# Interface Mutations in a Minibinder Against an Aliarcobacter WYL Protein

The target was a WYL domain-containing protein from Aliarcobacter, possibly a single domain of it, and the binder was an 82-residue minibinder.

Target sequence: VGKLNFDDIKNFAIFSGIKSLFPSLTNQFLKDILNDKINRAYMVQNSGFEDIEEKQQLFESLSASIIEEKTISFFYNDKKRVVNPYKLINTNGIWYLSALENNTIKTYTFSKIKSLKISSDKFIVDKNILKEIEKSEINFLSKESKEVHLKIQNSAKEYFLRKKVLSNMKIVDNTDEYFVVSTNVSFDDEILNIVKQWIPYIEILKPVELQEKLEDVLKKYLDKNIK

Starting binder: HRFLELDVRARSNGLDDEFKKTLKRALRILRKLADTFGDDRESRRLFRSLVFHFFTFFSRKFLKQFGANLTFIISFRYRDRR

Predicted starting complex, target first:
């Protein structure tokens, strides 16, 4: 008898901090949350306008390929990739695949994976690769890592430091009006999302390409008021 | 007779110890919920869907509320029952 205990479901929602996302904690509600229609409605309300249905289907296919130890292929940045899938990663709500391509660990963003196909070919799981993925934040963060310098107004210094917003941050310059920190990021959105939250107190000094990306986003937002 | 087992590891910068304990409790309950799903194909699919939605909602709420990184490394494996 595999029926769900209502108290276990309620404790799950309370302990996970997701109770406010579910209007009711009944067995029928949990059956409905596993229904694609209700899941899609909740994901749109809580995550904006992301295509959650496509990501859910991708998650199911990728998790099956990992369990069955099957090689997969897909297009990524307009290039065909053939990889052996190892782990799924969720960082701050964004899904990634950690996989082996040509004996190198690669991390692929779900939203950029297209035309996934699961091969009938099995691969042999390498225990050293599993250990490396599990042990190392560096392997997850170091692919295409960029050093970023942020200029932060001193008026925000105490709050910024107390919230521990950046991992591996180092202060590299300090003046009477601002300080400069250096950090490393693997994905542009990690830094762009932070800087947007702290406007106008933080600006990006290096790399210039990230500051240009930020300015493009802000320009598009303001341009909805032009003509 | 092969059941799905959730393999999950969490990493965060800036979590206090009380919140880490709360997170560990939530993950333990999620793993316990795995035991309520059968070993048939549809039950395994439904459990994977639950895991997808749980981590999507939880991670986004956490980032929004605390502004700190939270990473989950997730896989599934088969477990024999004896």

The site combined a helical surface, including target F12, Q56, F59 and I67, with a strand running through K87 to T91 and the nearby N92 and W95. The binder laid two helices against the target and paired its second strand with the target's strand. All structures and effects on binding described here were computed, not measured. Each trial mutated the working design, the best obtained up to that point.

## The helical faces and flanking strands

In trial 1, N13->S/H53->Y/I74->Y lowered predicted affinity sharply. Binder H53, in the second helix, had hydrogen-bonded to target N39 and Q56, strand residue I74 had rested against target L88 and W95, and loop residue N13 had only grazed the target. No reliable complex emerged, perhaps because two bulky tyrosines crowded the interface.

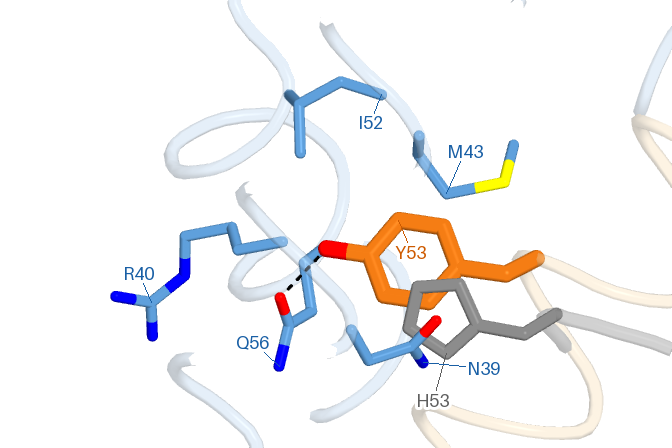
H53->Y near target N39, M43 and Q56, with the old side chain gray, the new one orange and target residues blue. Dashes in these pictures mark polar contacts in a single prediction; the text counts only contacts that most of the models share.

In trial 2, the computed effect of R11->K/L33->F/F72->H was strongly negative. Binder R11 had formed a salt bridge with target E137, L33 in the first helix had met target F12, and F72 had paired with the backbone of target N90. The variant could not be placed with confidence, leaving the cause unresolved.

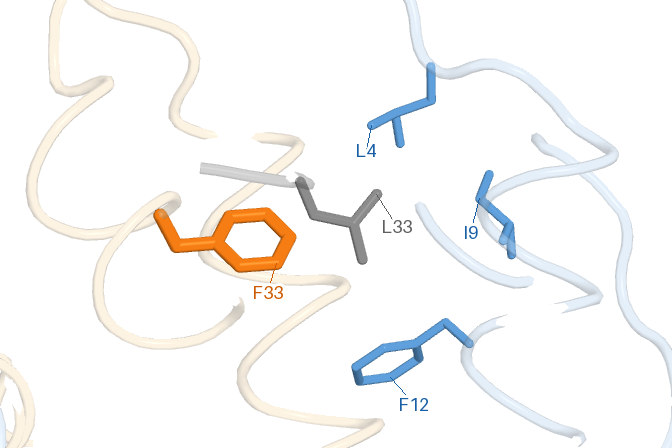
L33->F, overlaid on the earlier pose, with target L4, I9 and F12.

In trial 3, the sequence containing D7->S/F58->S/F76->Y was predicted to bind far more loosely, and had no dependable pose. Serine could reproduce neither the salt bridge from binder D7 to target K87 nor the bulk of F58 against target S16 and I18. Tyrosine added a hydroxyl where F76 had met the largely nonpolar patch of target F59, S63 and I67.

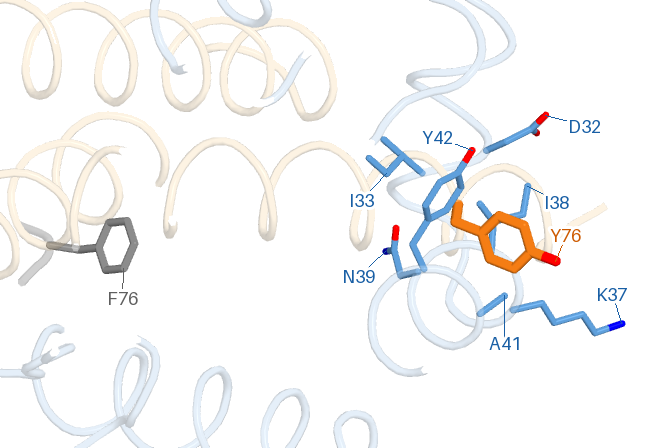
F76->Y, overlaid on the earlier pose, with target residues including I33, I38 and Y42.

In trial 4, F55->P/F58->M/K61->L gave a modelled interface much poorer than the working design's. These second-helix residues had contacted target W95, S16 and I18, and S20, respectively. Proline may have disrupted the helix, and leucine could not keep the lysine's hydrogen bond, but no credible pose was available to confirm either explanation.

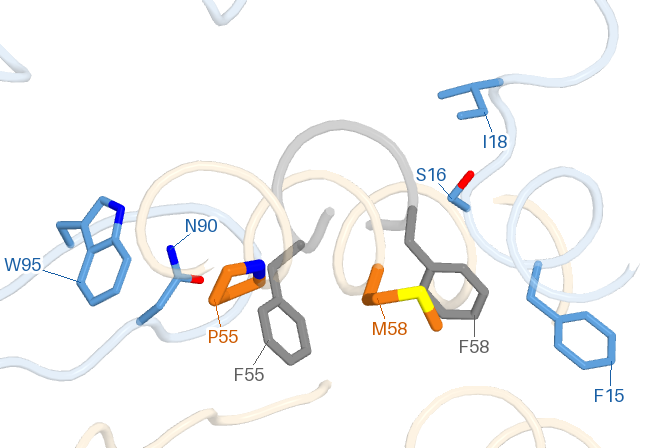
F55->P/F58->M with target F15, S16, I18, N90 and W95.

In trial 5, introducing L4->V greatly reduced expected affinity and left the binding mode uncertain. Binder L4, on the first strand, had lain against target I67. The shorter valine may have fallen short of it, although that one contact hardly explained so large an effect.

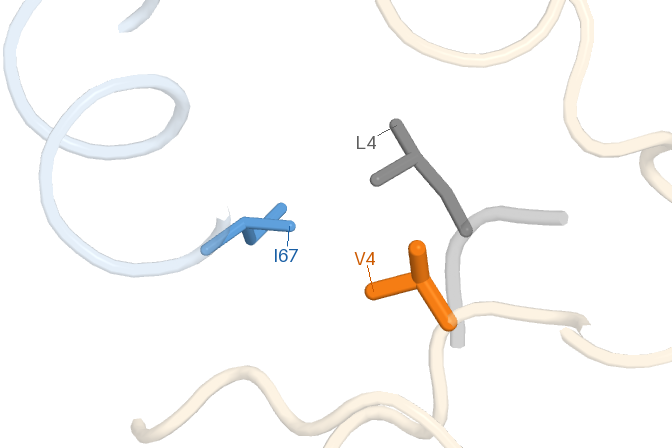
L4->V beside target I67.

In trial 6, the R9->L/L33->P/I74->V variant's predicted grip was far looser, with no settled pose. Binder R9 had lain against target E134, whose charge leucine could not complement. Proline threatened the first helix where it met target F12, and valine offered less bulk to target L88 and W95.

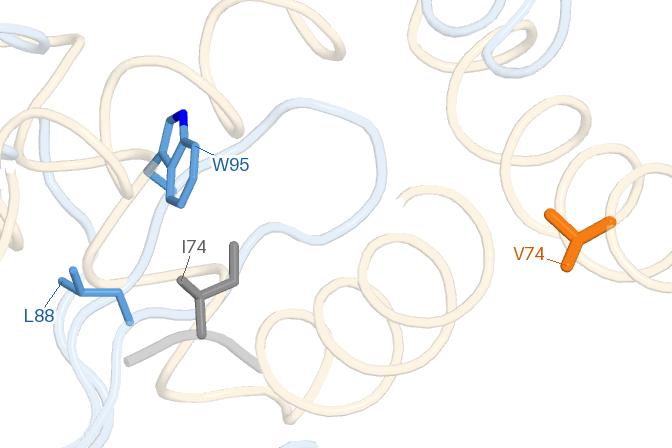
I74->V, overlaid on the earlier pose, with target L88 and W95.

In trial 7, predicted affinity fell steeply with R25->E/V51->E/Y78->Q. Binder R25 had contacted target F15, V51 had brushed target F59, and Y78 had covered target I67. Acidic or polar replacements plausibly suited these hydrophobic partners poorly, though the variant yielded no trustworthy complex.

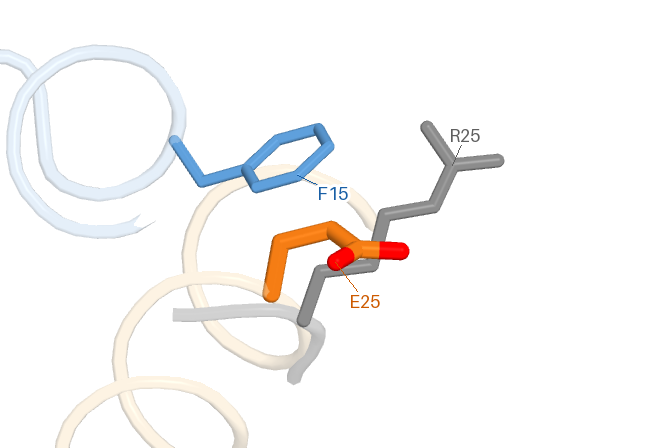
R25->E, overlaid on the earlier pose, with target F15.

## The strand edge at target K87

In trial 8, the computed effect of S75->D was negative. Binder S75, on the second strand, had hydrogen-bonded to target K87. Aspartate formed a salt bridge there instead, but sat near the like-charged target E134, and binder D7 lost its own bridge to K87. Despite added packing by binder R45 and R48, the mutation appeared to trade one ion pair for another while adding repulsion. The starting binder remained the working design.

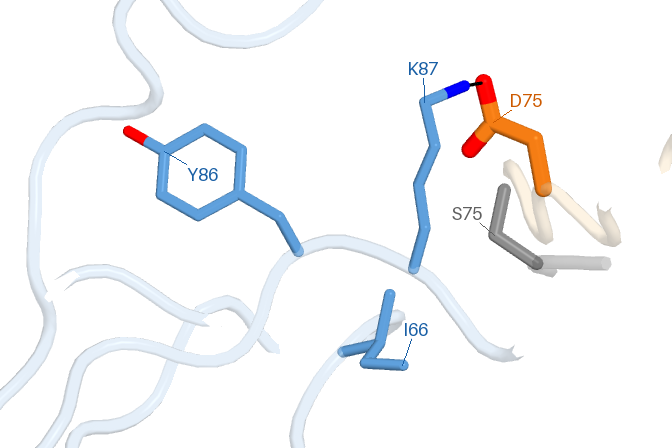
S75->D with target I66, Y86 and K87.

## The margins of the helices

In trial 9, the sequence containing A26->I/R60->S/K64->R was predicted to bind more tightly and became the working design. Binder A26 had touched target F15 and S16, whereas isoleucine made no stable contact. Position 60 stayed marginal near target G93, and position 64 had no consistent partner before or after. The pose shifted, and binder R25 and I29 lost their packing on target F15, so the contacts did not explain the gain.

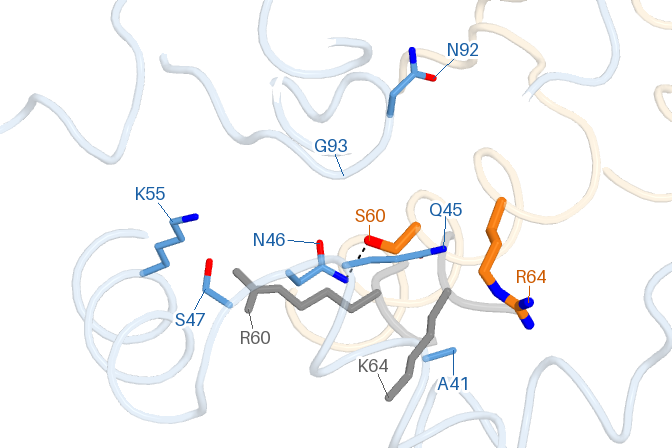
R60->S/K64->R with target residues including N46, N92 and G93.

In trial 10, I29->R improved the modelled interface and was carried forward. Binder I29, in the first helix, no longer had a steady partner, whereas arginine reached target F15. Its long side chain could lie along an aromatic ring while keeping its charge exposed, which may have helped. The pose also moved, costing the contacts from binder H53 to target Q56 and from S49 to target E60.

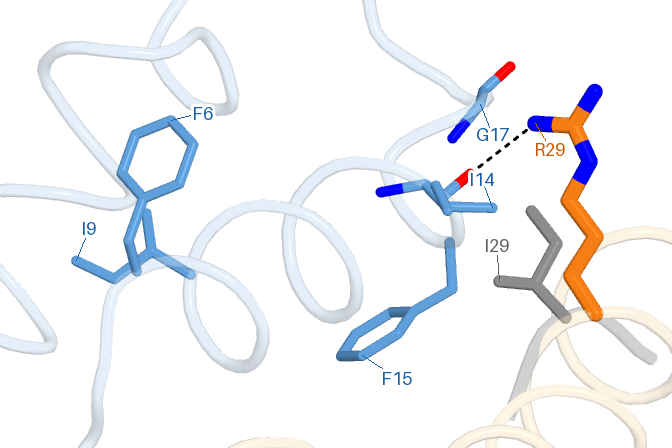
I29->R with target F6, I9, I14, F15 and G17.

## The second helix and adjoining strand

In trial 11, introducing F58->Y/F66->M/Y78->S lowered predicted affinity severely, and no reliable pose remained. Binder F58 and F66 had both rested on target F22 in the working design, and Y78 on target I67. Adding a hydroxyl to one ring and removing the other two could have weakened both hydrophobic patches.

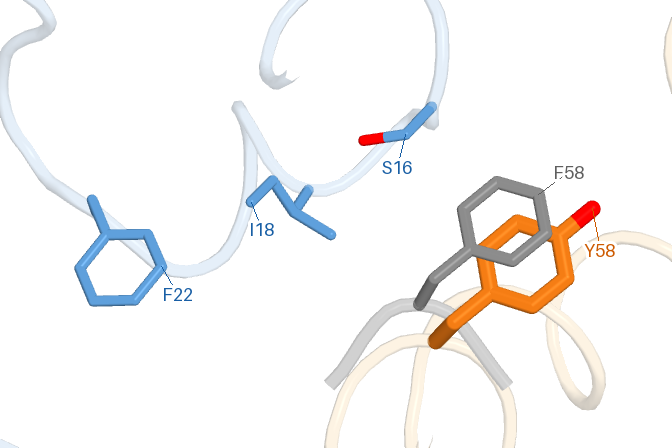
F58->Y with target S16, I18 and F22.

In trial 12, the L33->F/L70->M/I73->L variant's computed grip was much looser. Binder F33 engaged target L4 and F12, where leucine had only skimmed F12, and M70 kept the backbone bonds to target N92. However, L73 lost the isoleucine's contact with target K87, and the shifted pose separated binder F58 and F62 from target F22. Leucine's weaker preference for strands may have contributed, but no mutation was tested alone.

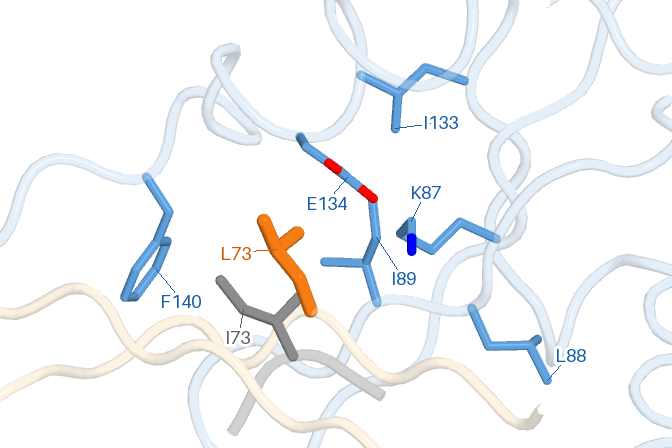
I73->L with target K87, L88, I89, I133, E134 and F140.

In trial 13, expected affinity was far lower with F19->Y/R64->Y/Q65->K. Binder position 19 still met target L21, Y64 lost the arginine's contact with target Q197, and position 65 remained peripheral. The pose changed and binder F62 left target F22, but other contacts formed, and the size of the decline went unexplained.

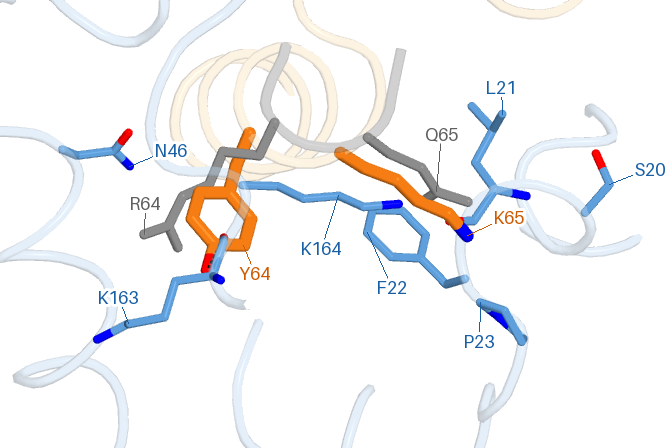
R64->Y/Q65->K with target residues including S20, L21, F22 and P23.

In trial 14, the predicted effect of F58->L/L70->N/F72->V was strongly negative, with no convincing complex. Binder F58 had contacted target F22, while L70 and F72 had paired with the backbone of target N92 and N90. Since those bonds needed no particular side chain, reduced hydrophobic bulk may instead have destabilized the binder's packing.

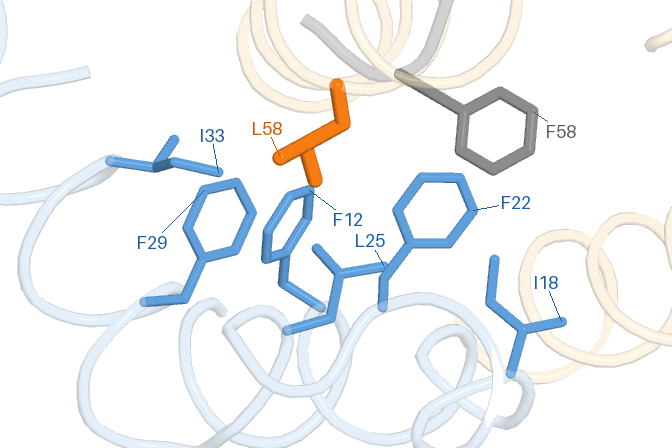
F58->L, overlaid on the earlier pose, with target F12, I18, F22 and neighbors.

In trial 15, the sequence containing R77->M was predicted to bind far more loosely and could not be positioned reliably. Binder R77, on the second strand, had made only glancing contact with target I67, so its interface contacts did not account for the result.

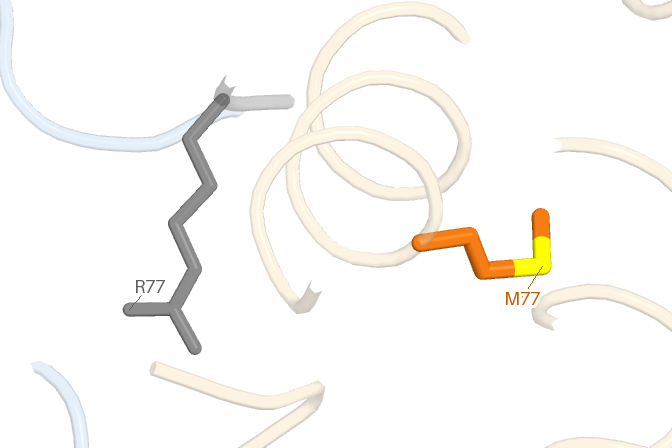
R77->M, overlaid on the earlier pose, with no target residue close enough to be drawn.

In trial 16, F55->L/S59->A/L63->H gave a better modelled interface and was retained. In the binder's second helix, L55 kept the phenylalanine's contact with target W95 but not N90. A59 gave up the serine's hydrogen bond to N90, and both A59 and H63 still lay against target N92. The pose shifted, bringing binder F52 onto target I52 and binder I74 onto target F59. Smaller, helix-favoring residues at 55 and 59 may have allowed closer seating, though the credit could not be divided.

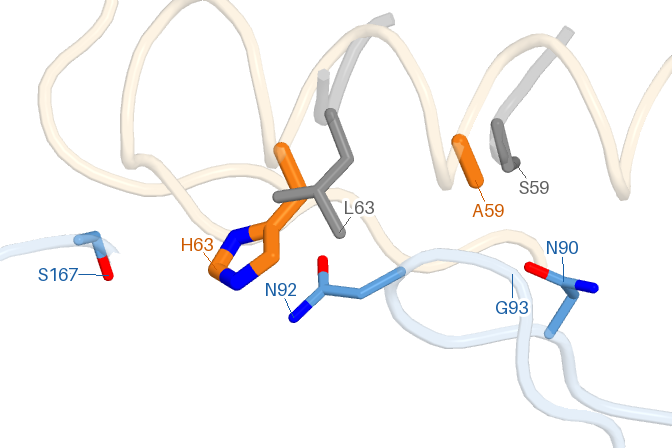
S59->A/L63->H with target N90, N92, G93 and S167.

## The interface as a whole

The best design carried A26->I/I29->R/F55->L/S59->A/R60->S/L63->H/K64->R. Its predicted binding was far better than the starting binder's, and its interface was modelled with confidence.

Final binder: HRFLELDVRARSNGLDDEFKKTLKRILRRLRKLADTFGDDRESRRLFRSLVFHFLTFFASKFHRQFGANLTFIISFRYRDRR

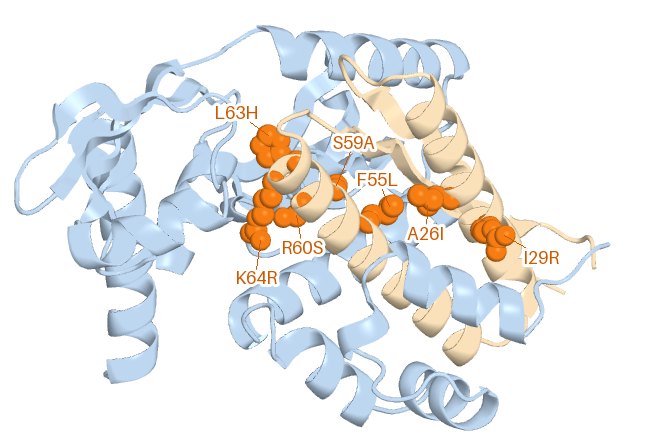
The final complex, with the target pale blue, the binder pale orange and side chains that differ from the start as orange spheres.

The predictions favored a binder strand pairing through positions 70, 72 and 74 with target N92, N90 and L88. Beside it, aromatic F52 and F76 and aliphatic L55 and I74 covered the patch around target F59, I67 and W95, while L30, L33 and F54 gathered on target F12. Polar anchors included binder S49 and H53 to target Q56, T56 to target W95, and salt bridges from D7, R9 and R48 to target K87, E134 and E60.

Single mutations supported arginine at binder positions 29 and 77, leucine at 4, and neutral serine rather than aspartate at 75. More tentatively, because these mutations came in groups, the predictions favored compact residues at 55 and 59 and disfavored helix prolines, polar replacements facing hydrophobic patches, and replacing F58, F72 or I74.